Substitutions in a helical minibinder against a DUF3168 domain-containing protein

The starting design is a 66-residue minibinder with three helices, and the modelling cannot say with any assurance how it sits on its target, a DUF3168 domain-containing protein. All structures and binding effects here come from evaluating computer-generated interfaces, and none is measured.

Target: MRQECGSRSKEIDIFIEMSLLIGEHISSVLGLSAVVASKFGERIFPIVIPEGISQYPYIVYGGLSIQPDYTKDGAGQDNTQVQVTVVGKGASETIEMANEIRYKLEGVRAGYAKFTVNDCTVSSIDVEYLQEIDAYAVNIVFNFKTNDK

Starting design: DAAEYYRRLLKILPAFRGVKRDFRRYVARNGIRPSRRSFRRFVARRYPGKEAFELYLFYRFFNRNQ

Predicted structure:
Amino acid sequence: MRQECGSRSKEIDIFIEMSLLIGEHISSVLGLSAVVASKFGERIFPIVIPEGISQYPYIVYGGLSIQPDYTKDGAGQDNTQVQVTVVGKGASETIEMANEIRYKLEGVRAGYAKFTVNDCTVSSIDVEYLQEIDAYAVNIVFNFKTNDK
Amino acid sequence: DAAEYYRRLLKILPAFRGVKRDFRRYVARNGIRPSRRSFRRFVARRYPGKEAFELYLFYRFFNRNQ
Repeated sequence: MRQECGSRSKEIDIFIEMSLLIGEHISSVLGLSAVVASKFGERIFPIVIPEGISQYPYIVYGGLSIQPDYTKDGAGQDNTQVQVTVVGKGASETIEMANEIRYKLEGVRAGYAKFTVNDCTVSSIDVEYLQEIDAYAVNIVFNFKTNDK
Repeated sequence: DAAEYYRRLLKILPAFRGVKRDFRRYVARNGIRPSRRSFRRFVARRYPGKEAFELYLFYRFFNRNQ
């Protein structure tokens, strides 16, 4: 039913679009790493995990918040928090892989057709055991600085 | 790829909104503090295995202050 308010739906659309834009950067950077490709293959997913996935390890990422710099003199930079979750079967192995992901993304700058990534810093890292799937998750929250165009 | 991503998300979001609404009602009725931990427990009792994890992960994306 139409329980959702229209403004919330538009916020979700904006959130999804920004997540997909950052996803271009994440996929590009991680896809160039032989170590990451060896461990994860194509199992780097935006926000949702495909239903048929049974292989470990995998990565799922999603935007947490987008804060446009709106007091602008024309510089127009967004602050986008993104969680990158690394899921694996062994605790030490999963942490080691998460550290590799951090190394590949932290501080990297890159340009794309519609935006640039000017910086990437780590806001937090946490580790948990997920008894529901008998797996470990390492959640890394990154802060990306981006400009449109 | 963006179209495929949108299609998958449009399928999942209504289900997640329903589960989140049920969770809010459950915690209010039982005097439980809403949190990542209590949400995880809530879905683990109702959605076994991978479904519970996927709902929990979605909760983390959209409820980062809990």

Each design is made from, and compared with, the best one so far, which I call the template. Residues belong to the binder unless marked as the target's.

1. What Y5H, R8Y and R17L, all in helix 1, do to predicted binding is weaken it. The substitutions remove positive charge and add hydrophobic surface, but the binder has no dependable placement before or after, so contacts offer no explanation. The starting design remains the template.

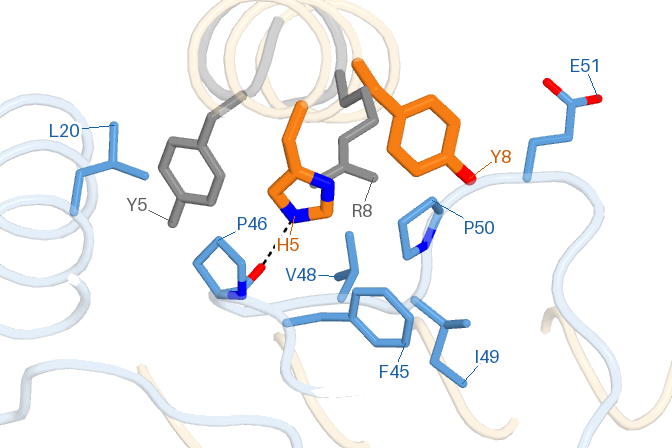
R8Y and Y5H near target L20, P46, V48 and E51, with old side chains gray, new ones orange and target residues blue. Each close-up shows one of several predicted models, with close polar atoms joined by dashes; a bond that most other predictions lack is treated as absent in the text.

2. L57F, in helix 3, would make binding weaker on this prediction. An aromatic ring needs more room than leucine, but with the binder's position still uncertain we cannot tell what it meets. The leucine stays.

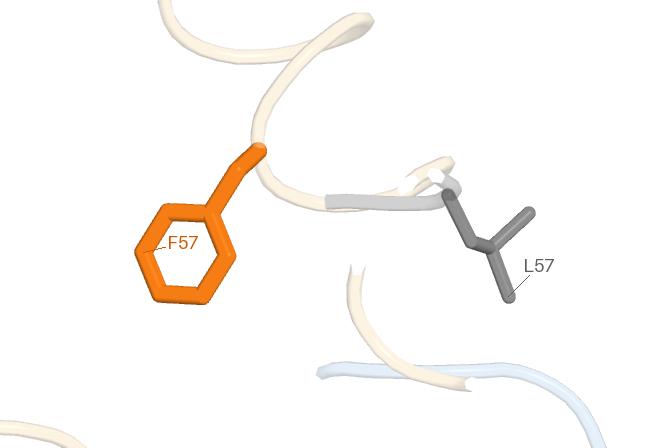
L57F, with the old binder laid onto the new pose and no target residue near enough to draw.

3. In the I12V, E54D, R64N variant, the predicted association with the target is weaker than in the template. Side chains shorten in helix 1, helix 3 and the tail. No reliable arrangement emerges to tell us why that hurts, and none is kept.

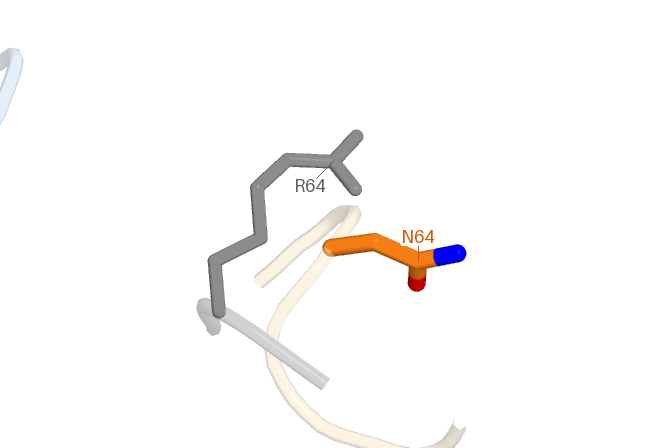
R64N, with the old binder superposed on the new pose and no target residue within drawing range.

4. R8V with R40Y appears detrimental to predicted binding. Arginines in helices 1 and 2 give way to uncharged side chains, yet the binder still has no settled position, so I cannot assign the loss to either. The template is unchanged.

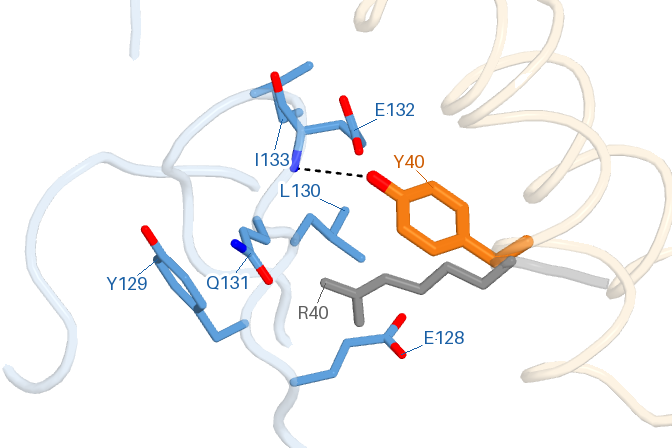
R40Y beside the target stretch from E128 to I133.

5. What Y5H, P14R and R64P do to predicted binding is strengthen it greatly, and a defined complex appears. H5 in helix 1 hydrogen-bonds to the backbone of target P46 and rests against target P46 and V48. P64, in the tail, meets target L64. R14 makes no consistent contact, although removing a proline may steady helix 1. Y5H was also in design 1, so it is no guarantee of improvement. All three go into the new template.

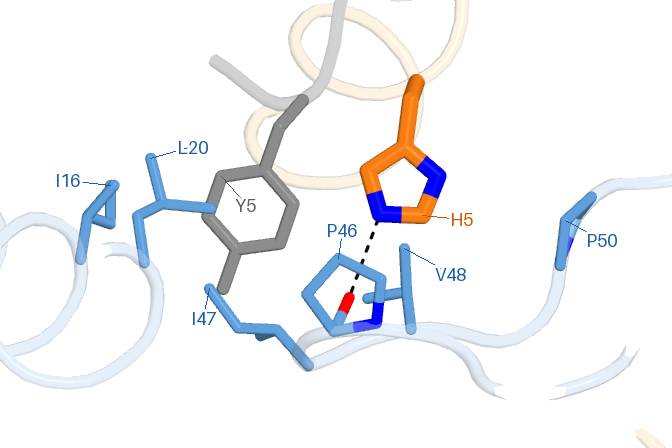
Y5H among target I16, L20, P46, I47 and V48.

6. F62Y, near the end of helix 3, would make binding much weaker on this prediction. Either ring lies against target F15. Elsewhere, F53 reaches target Y58 and R60 loses its packing against target Q83. These shifts hardly explain so large a drop, though the hydroxyl may be unwelcome beside a nonpolar ring. F62 stays.

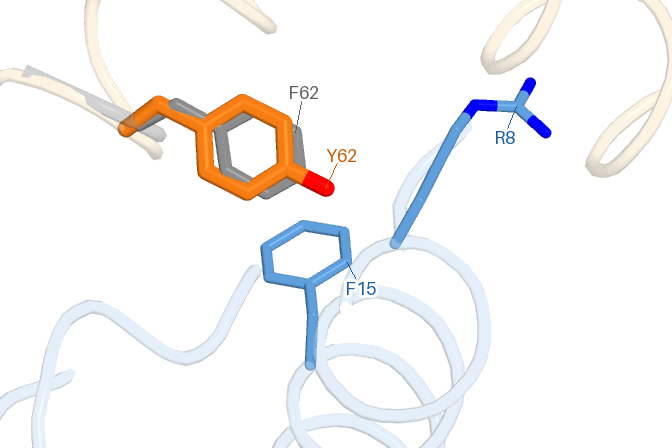
F62Y with target R8 and F15.

7. In the R21H, E54P, F61L variant, predicted binding is much weaker than in the template, and the binder's placement becomes uncertain again. R21 had no regular partner and E54 only grazed target I49, whereas F61 lay among target F15, I47, Y61, G62, L64 and Q83. A proline within helix 3 could distort the helix, but the effects are not separated. All three are dropped.

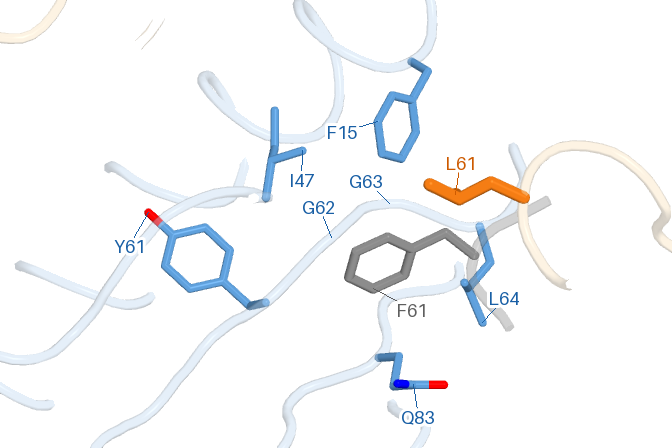
F61L, with the variant laid onto the earlier pose, near target F15, I47, Y61, L64 and Q83.

8. G49P, in helix 3, appears detrimental to predicted binding. The glycine brushes target E132 and I133, while the proline presses against target E132 alone. Proline restricts the backbone and has no amide hydrogen, which may suit this spot poorly. G49 is retained.

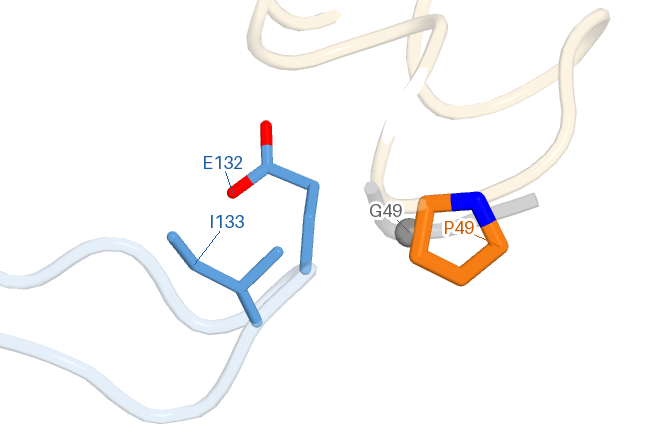
G49P next to target E132 and I133.

9. What L9A and F61L do to predicted binding is leave it about as it is. In helix 1, A9 keeps target I47 and V48 but loses target I16, which L10 picks up. L61 keeps target F15, G62, L64 and Q83 while giving up target I47 and Y61. Repacking may offset the smaller side chains, and the result points suspicion in design 7 toward E54P. The template stands.

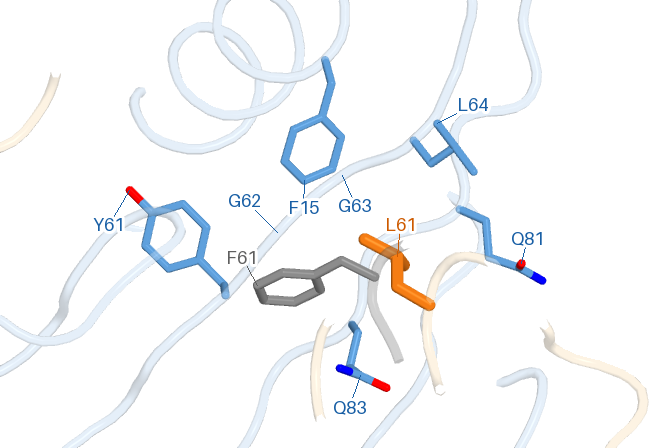
F61L with target F15, Y61, G62, L64 and Q83.

10. F53L, in helix 3, would make binding much weaker on this prediction. The phenylalanine sits in a hydrophobic cluster of target I49, L130 and I133, and with leucine the model no longer places the binder reliably. I infer that the larger, flat ring fills this site better. F53 stays.

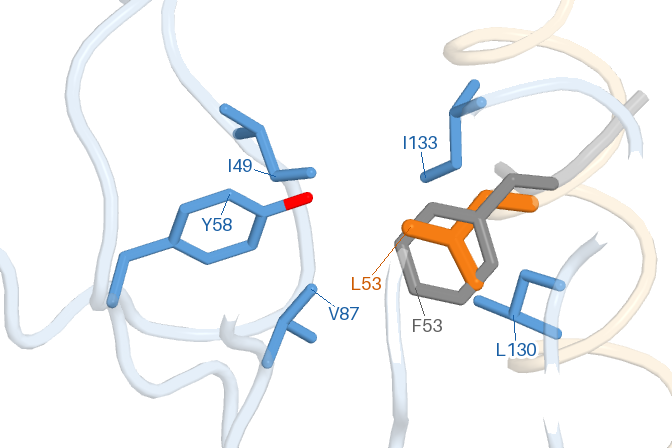
F53L among target I49, Y58, V87, L130 and I133.

11. In the R8Y variant, predicted binding is much weaker than in the template. R8, in helix 1, hydrogen-bonds to the backbone of target I49 and forms a salt bridge with target E51. Tyrosine lies along target V48, P50 and E51 but makes neither polar interaction. Packing apparently cannot replace them in this template, and R8 is kept.

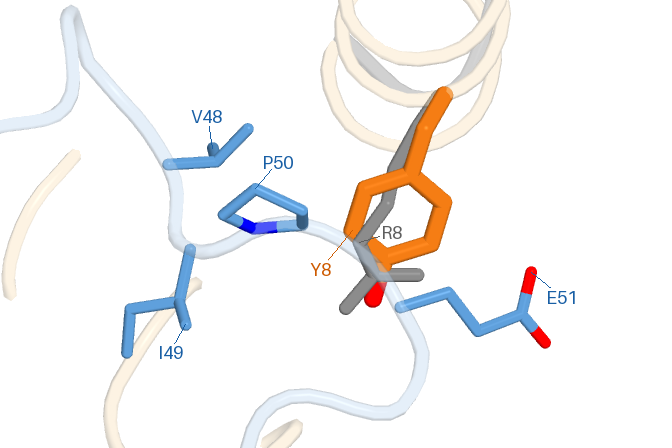
R8Y beside target V48, I49, P50 and E51.

12. R17L with E54N appears highly beneficial to predicted binding. R17 sat near another positive charge, target R8, while L17 lies against target R8 and I12 without that repulsion. N54 turns a glancing touch on target I49 into close packing and a hydrogen bond to its backbone. Y6 gains a hydrogen bond to target D13, while binder R8 loses its polar links to target I49 and E51, so those are evidently dispensable here. Either substitution could be responsible, and both enter the template.

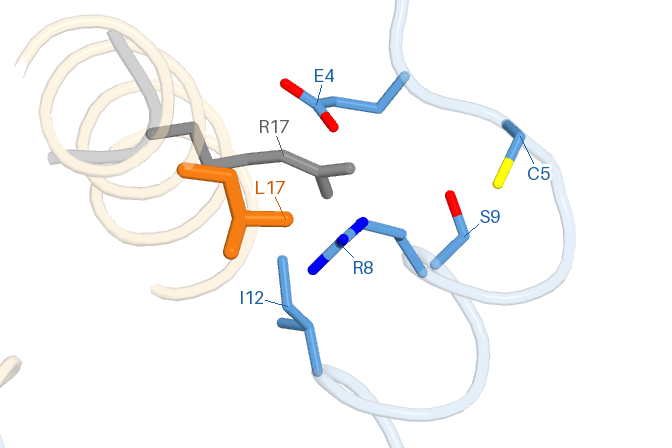
R17L near target E4, R8, S9 and I12.

13. What Y6F, L10E and F61W do to predicted binding is weaken it sharply. F6 lacks the hydroxyl that bonded to target D13. E10 trades hydrophobic contact with target I12 and I16 for a negative charge close to that same aspartate. W61 keeps most of the phenylalanine's neighbours but loses target L64. Any of these could contribute, and none is kept.

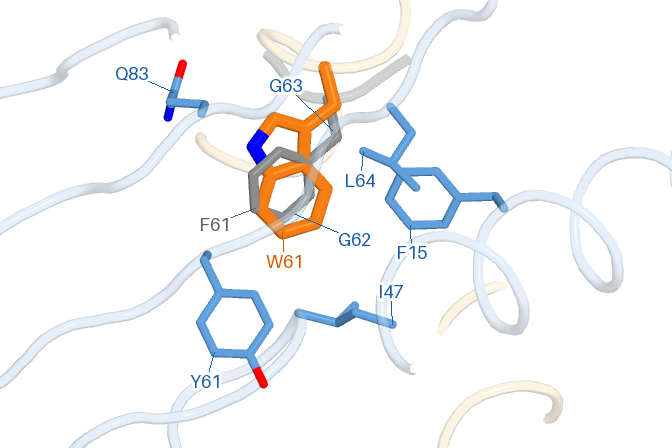
F61W among target F15, I47, Y61, L64 and Q83.

14. R24Y with L57A would make binding much weaker on this prediction, leaving the binder without a credible position. R24, in helix 1, was close to target R8, so removing its charge might have helped. L57, however, covered target I49, V60 and T85, which alanine is probably too short to do. That is my suspect, though it is not isolated. The template stands.

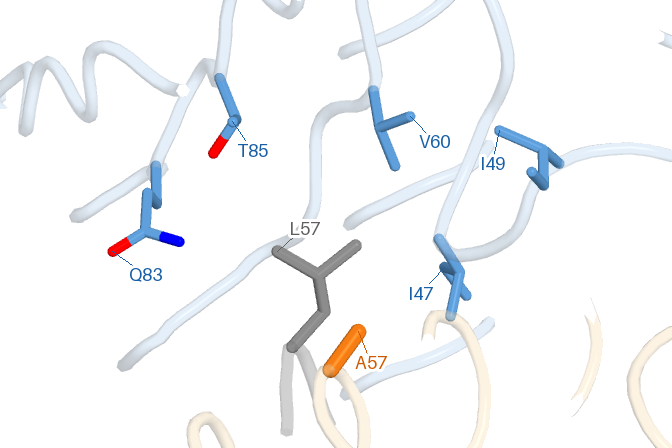
L57A facing target I47, I49, V60 and T85.

15. In the H5I, I12F, P64R variant, predicted binding is much weaker than in the template. Position 5 only skims target L20 and P46 either way, position 12 still meets target V48, and R64 adds target V141 to target L64. The loss may lie elsewhere, as L10, L13 and L57 lose target I12, F15 and I49 respectively, but the contacts give no clear answer. All three are discarded.

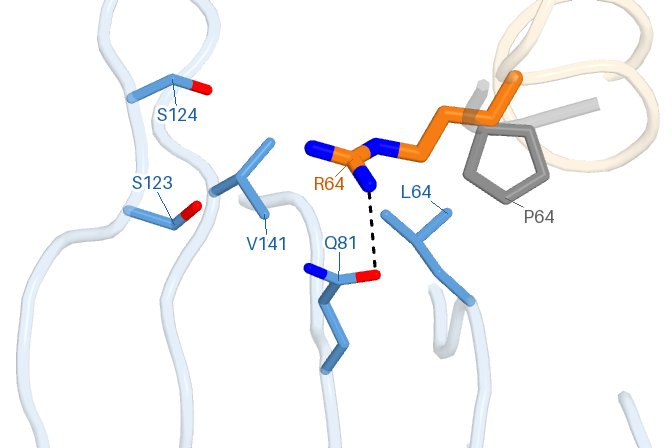
P64R near target L64, Q81 and V141.

16. F53L, now on the newer template, appears detrimental to predicted binding. Leucine holds target I49, L130 and I133 but falls short of target V87, and nearby L57 comes away from target V60 and T85. The penalty is smaller than in design 10, but again suggests that the site needs the ring's bulk. F53 remains.

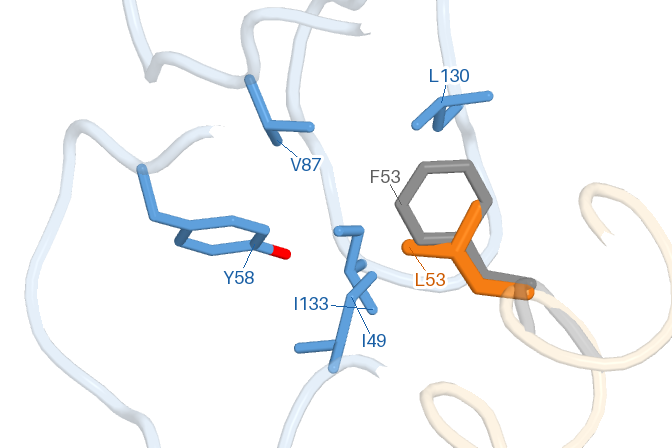
F53L with target I49, Y58, V87, L130 and I133.

17. What L10K, G18R and R60T do to predicted binding is weaken it. K10 gains a salt bridge to target D13 but gives up target I12 and I16, and R18 finds no lasting partner. In helix 3, T60 still hydrogen-bonds to target Q83 but loses arginine's salt bridges to target D126 and E128. The new ion pair seemingly fails to repay these losses, so the template is unchanged.

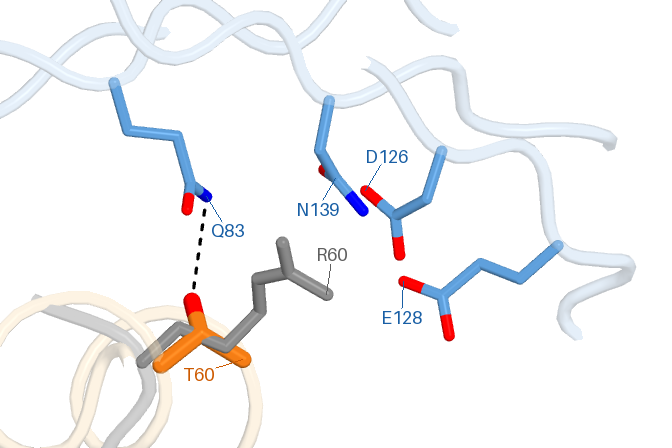
R60T opposite target Q83, D126, E128 and N139.

18. F61Y with F62N would make binding weaker on this prediction. Y61 keeps the phenylalanine's contacts and adds a hydrogen bond to the backbone of target I47. N62 lets go of target E11 and F15, and in helix 1 both L10 and L13 lose their hydrophobic contacts. As with F62Y, polarity at position 62 may be the trouble, though Y61 is not tested alone. Neither is kept.

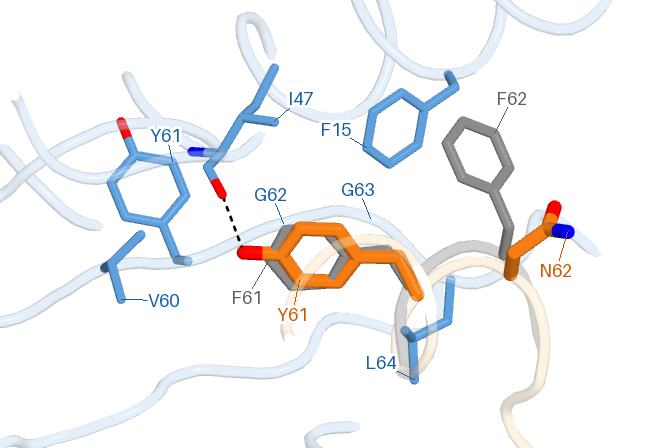
F61Y and F62N near target F15, I47, V60, Y61 and L64.

19. In the F58L variant, predicted binding is stronger than in the template. This helix 3 position keeps target V48 and exchanges target I47 for target F15. K50 gains target I49 and F53 gains target Y58, while N54 and L57 lose packing against target I49. The smaller side chain may let the helix settle more comfortably, and it is carried forward.

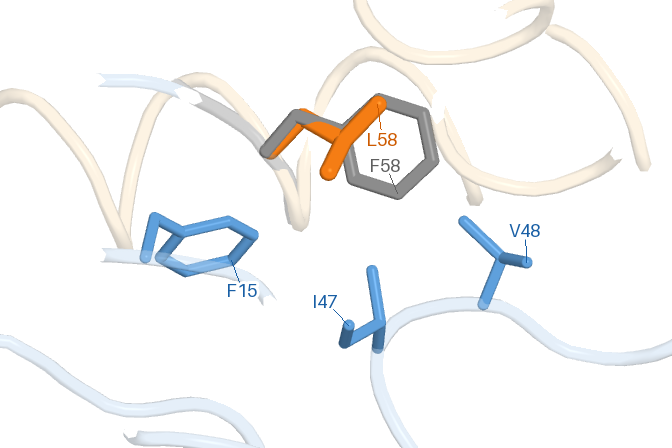
F58L among target F15, I47 and V48.

Design 19 is the best overall, with a confidently modelled interface and predicted binding far stronger than at the start. It carries Y5H, P14R, R17L, E54N, F58L and R64P.

Final design: DAAEHYRRLLKILRAFLGVKRDFRRYVARNGIRPSRRSFRRFVARRYPGKEAFNLYLLYRFFNPNQ

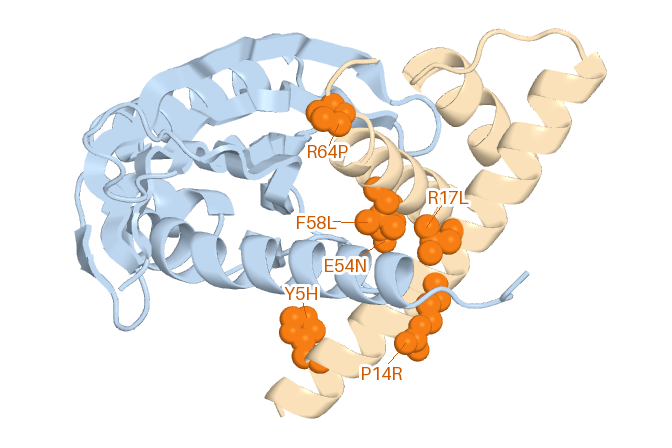
The final complex, with the target pale blue, the binder pale orange and side chains that differ from the start as orange spheres.

For this target, the predictions favor a largely hydrophobic helix 3 lying across the target's strands and neighbouring loop. The clearest preferences, each tested alone, are phenylalanine over leucine at 53, against target I49, Y58, V87, L130 and I133; leucine over phenylalanine at 58; and phenylalanine over tyrosine at 62, beside target F15. Leucine suits 57, over target V60 and T85. F61 makes broad contact, though leucine there is tolerated alongside L9A.

Helix 1 presents leucines at 9, 10, 13 and 17 to the target helix bearing I12, F15 and I16. Polar partners surround these hydrophobic contacts: Y6 for target D13, N54 for the backbone of target I49, and R60 and R40 for the acidic patch of target D126, E128 and E132. The support for these comes from modelled contacts and combined substitutions, so it is less direct.

The predictions argue against proline at 49, tyrosine at 8, and a smaller side chain at 53. More tentatively, they disfavor proline at 54, a charge at 10, arginine at 17 facing target R8, and shortening L57 or R60.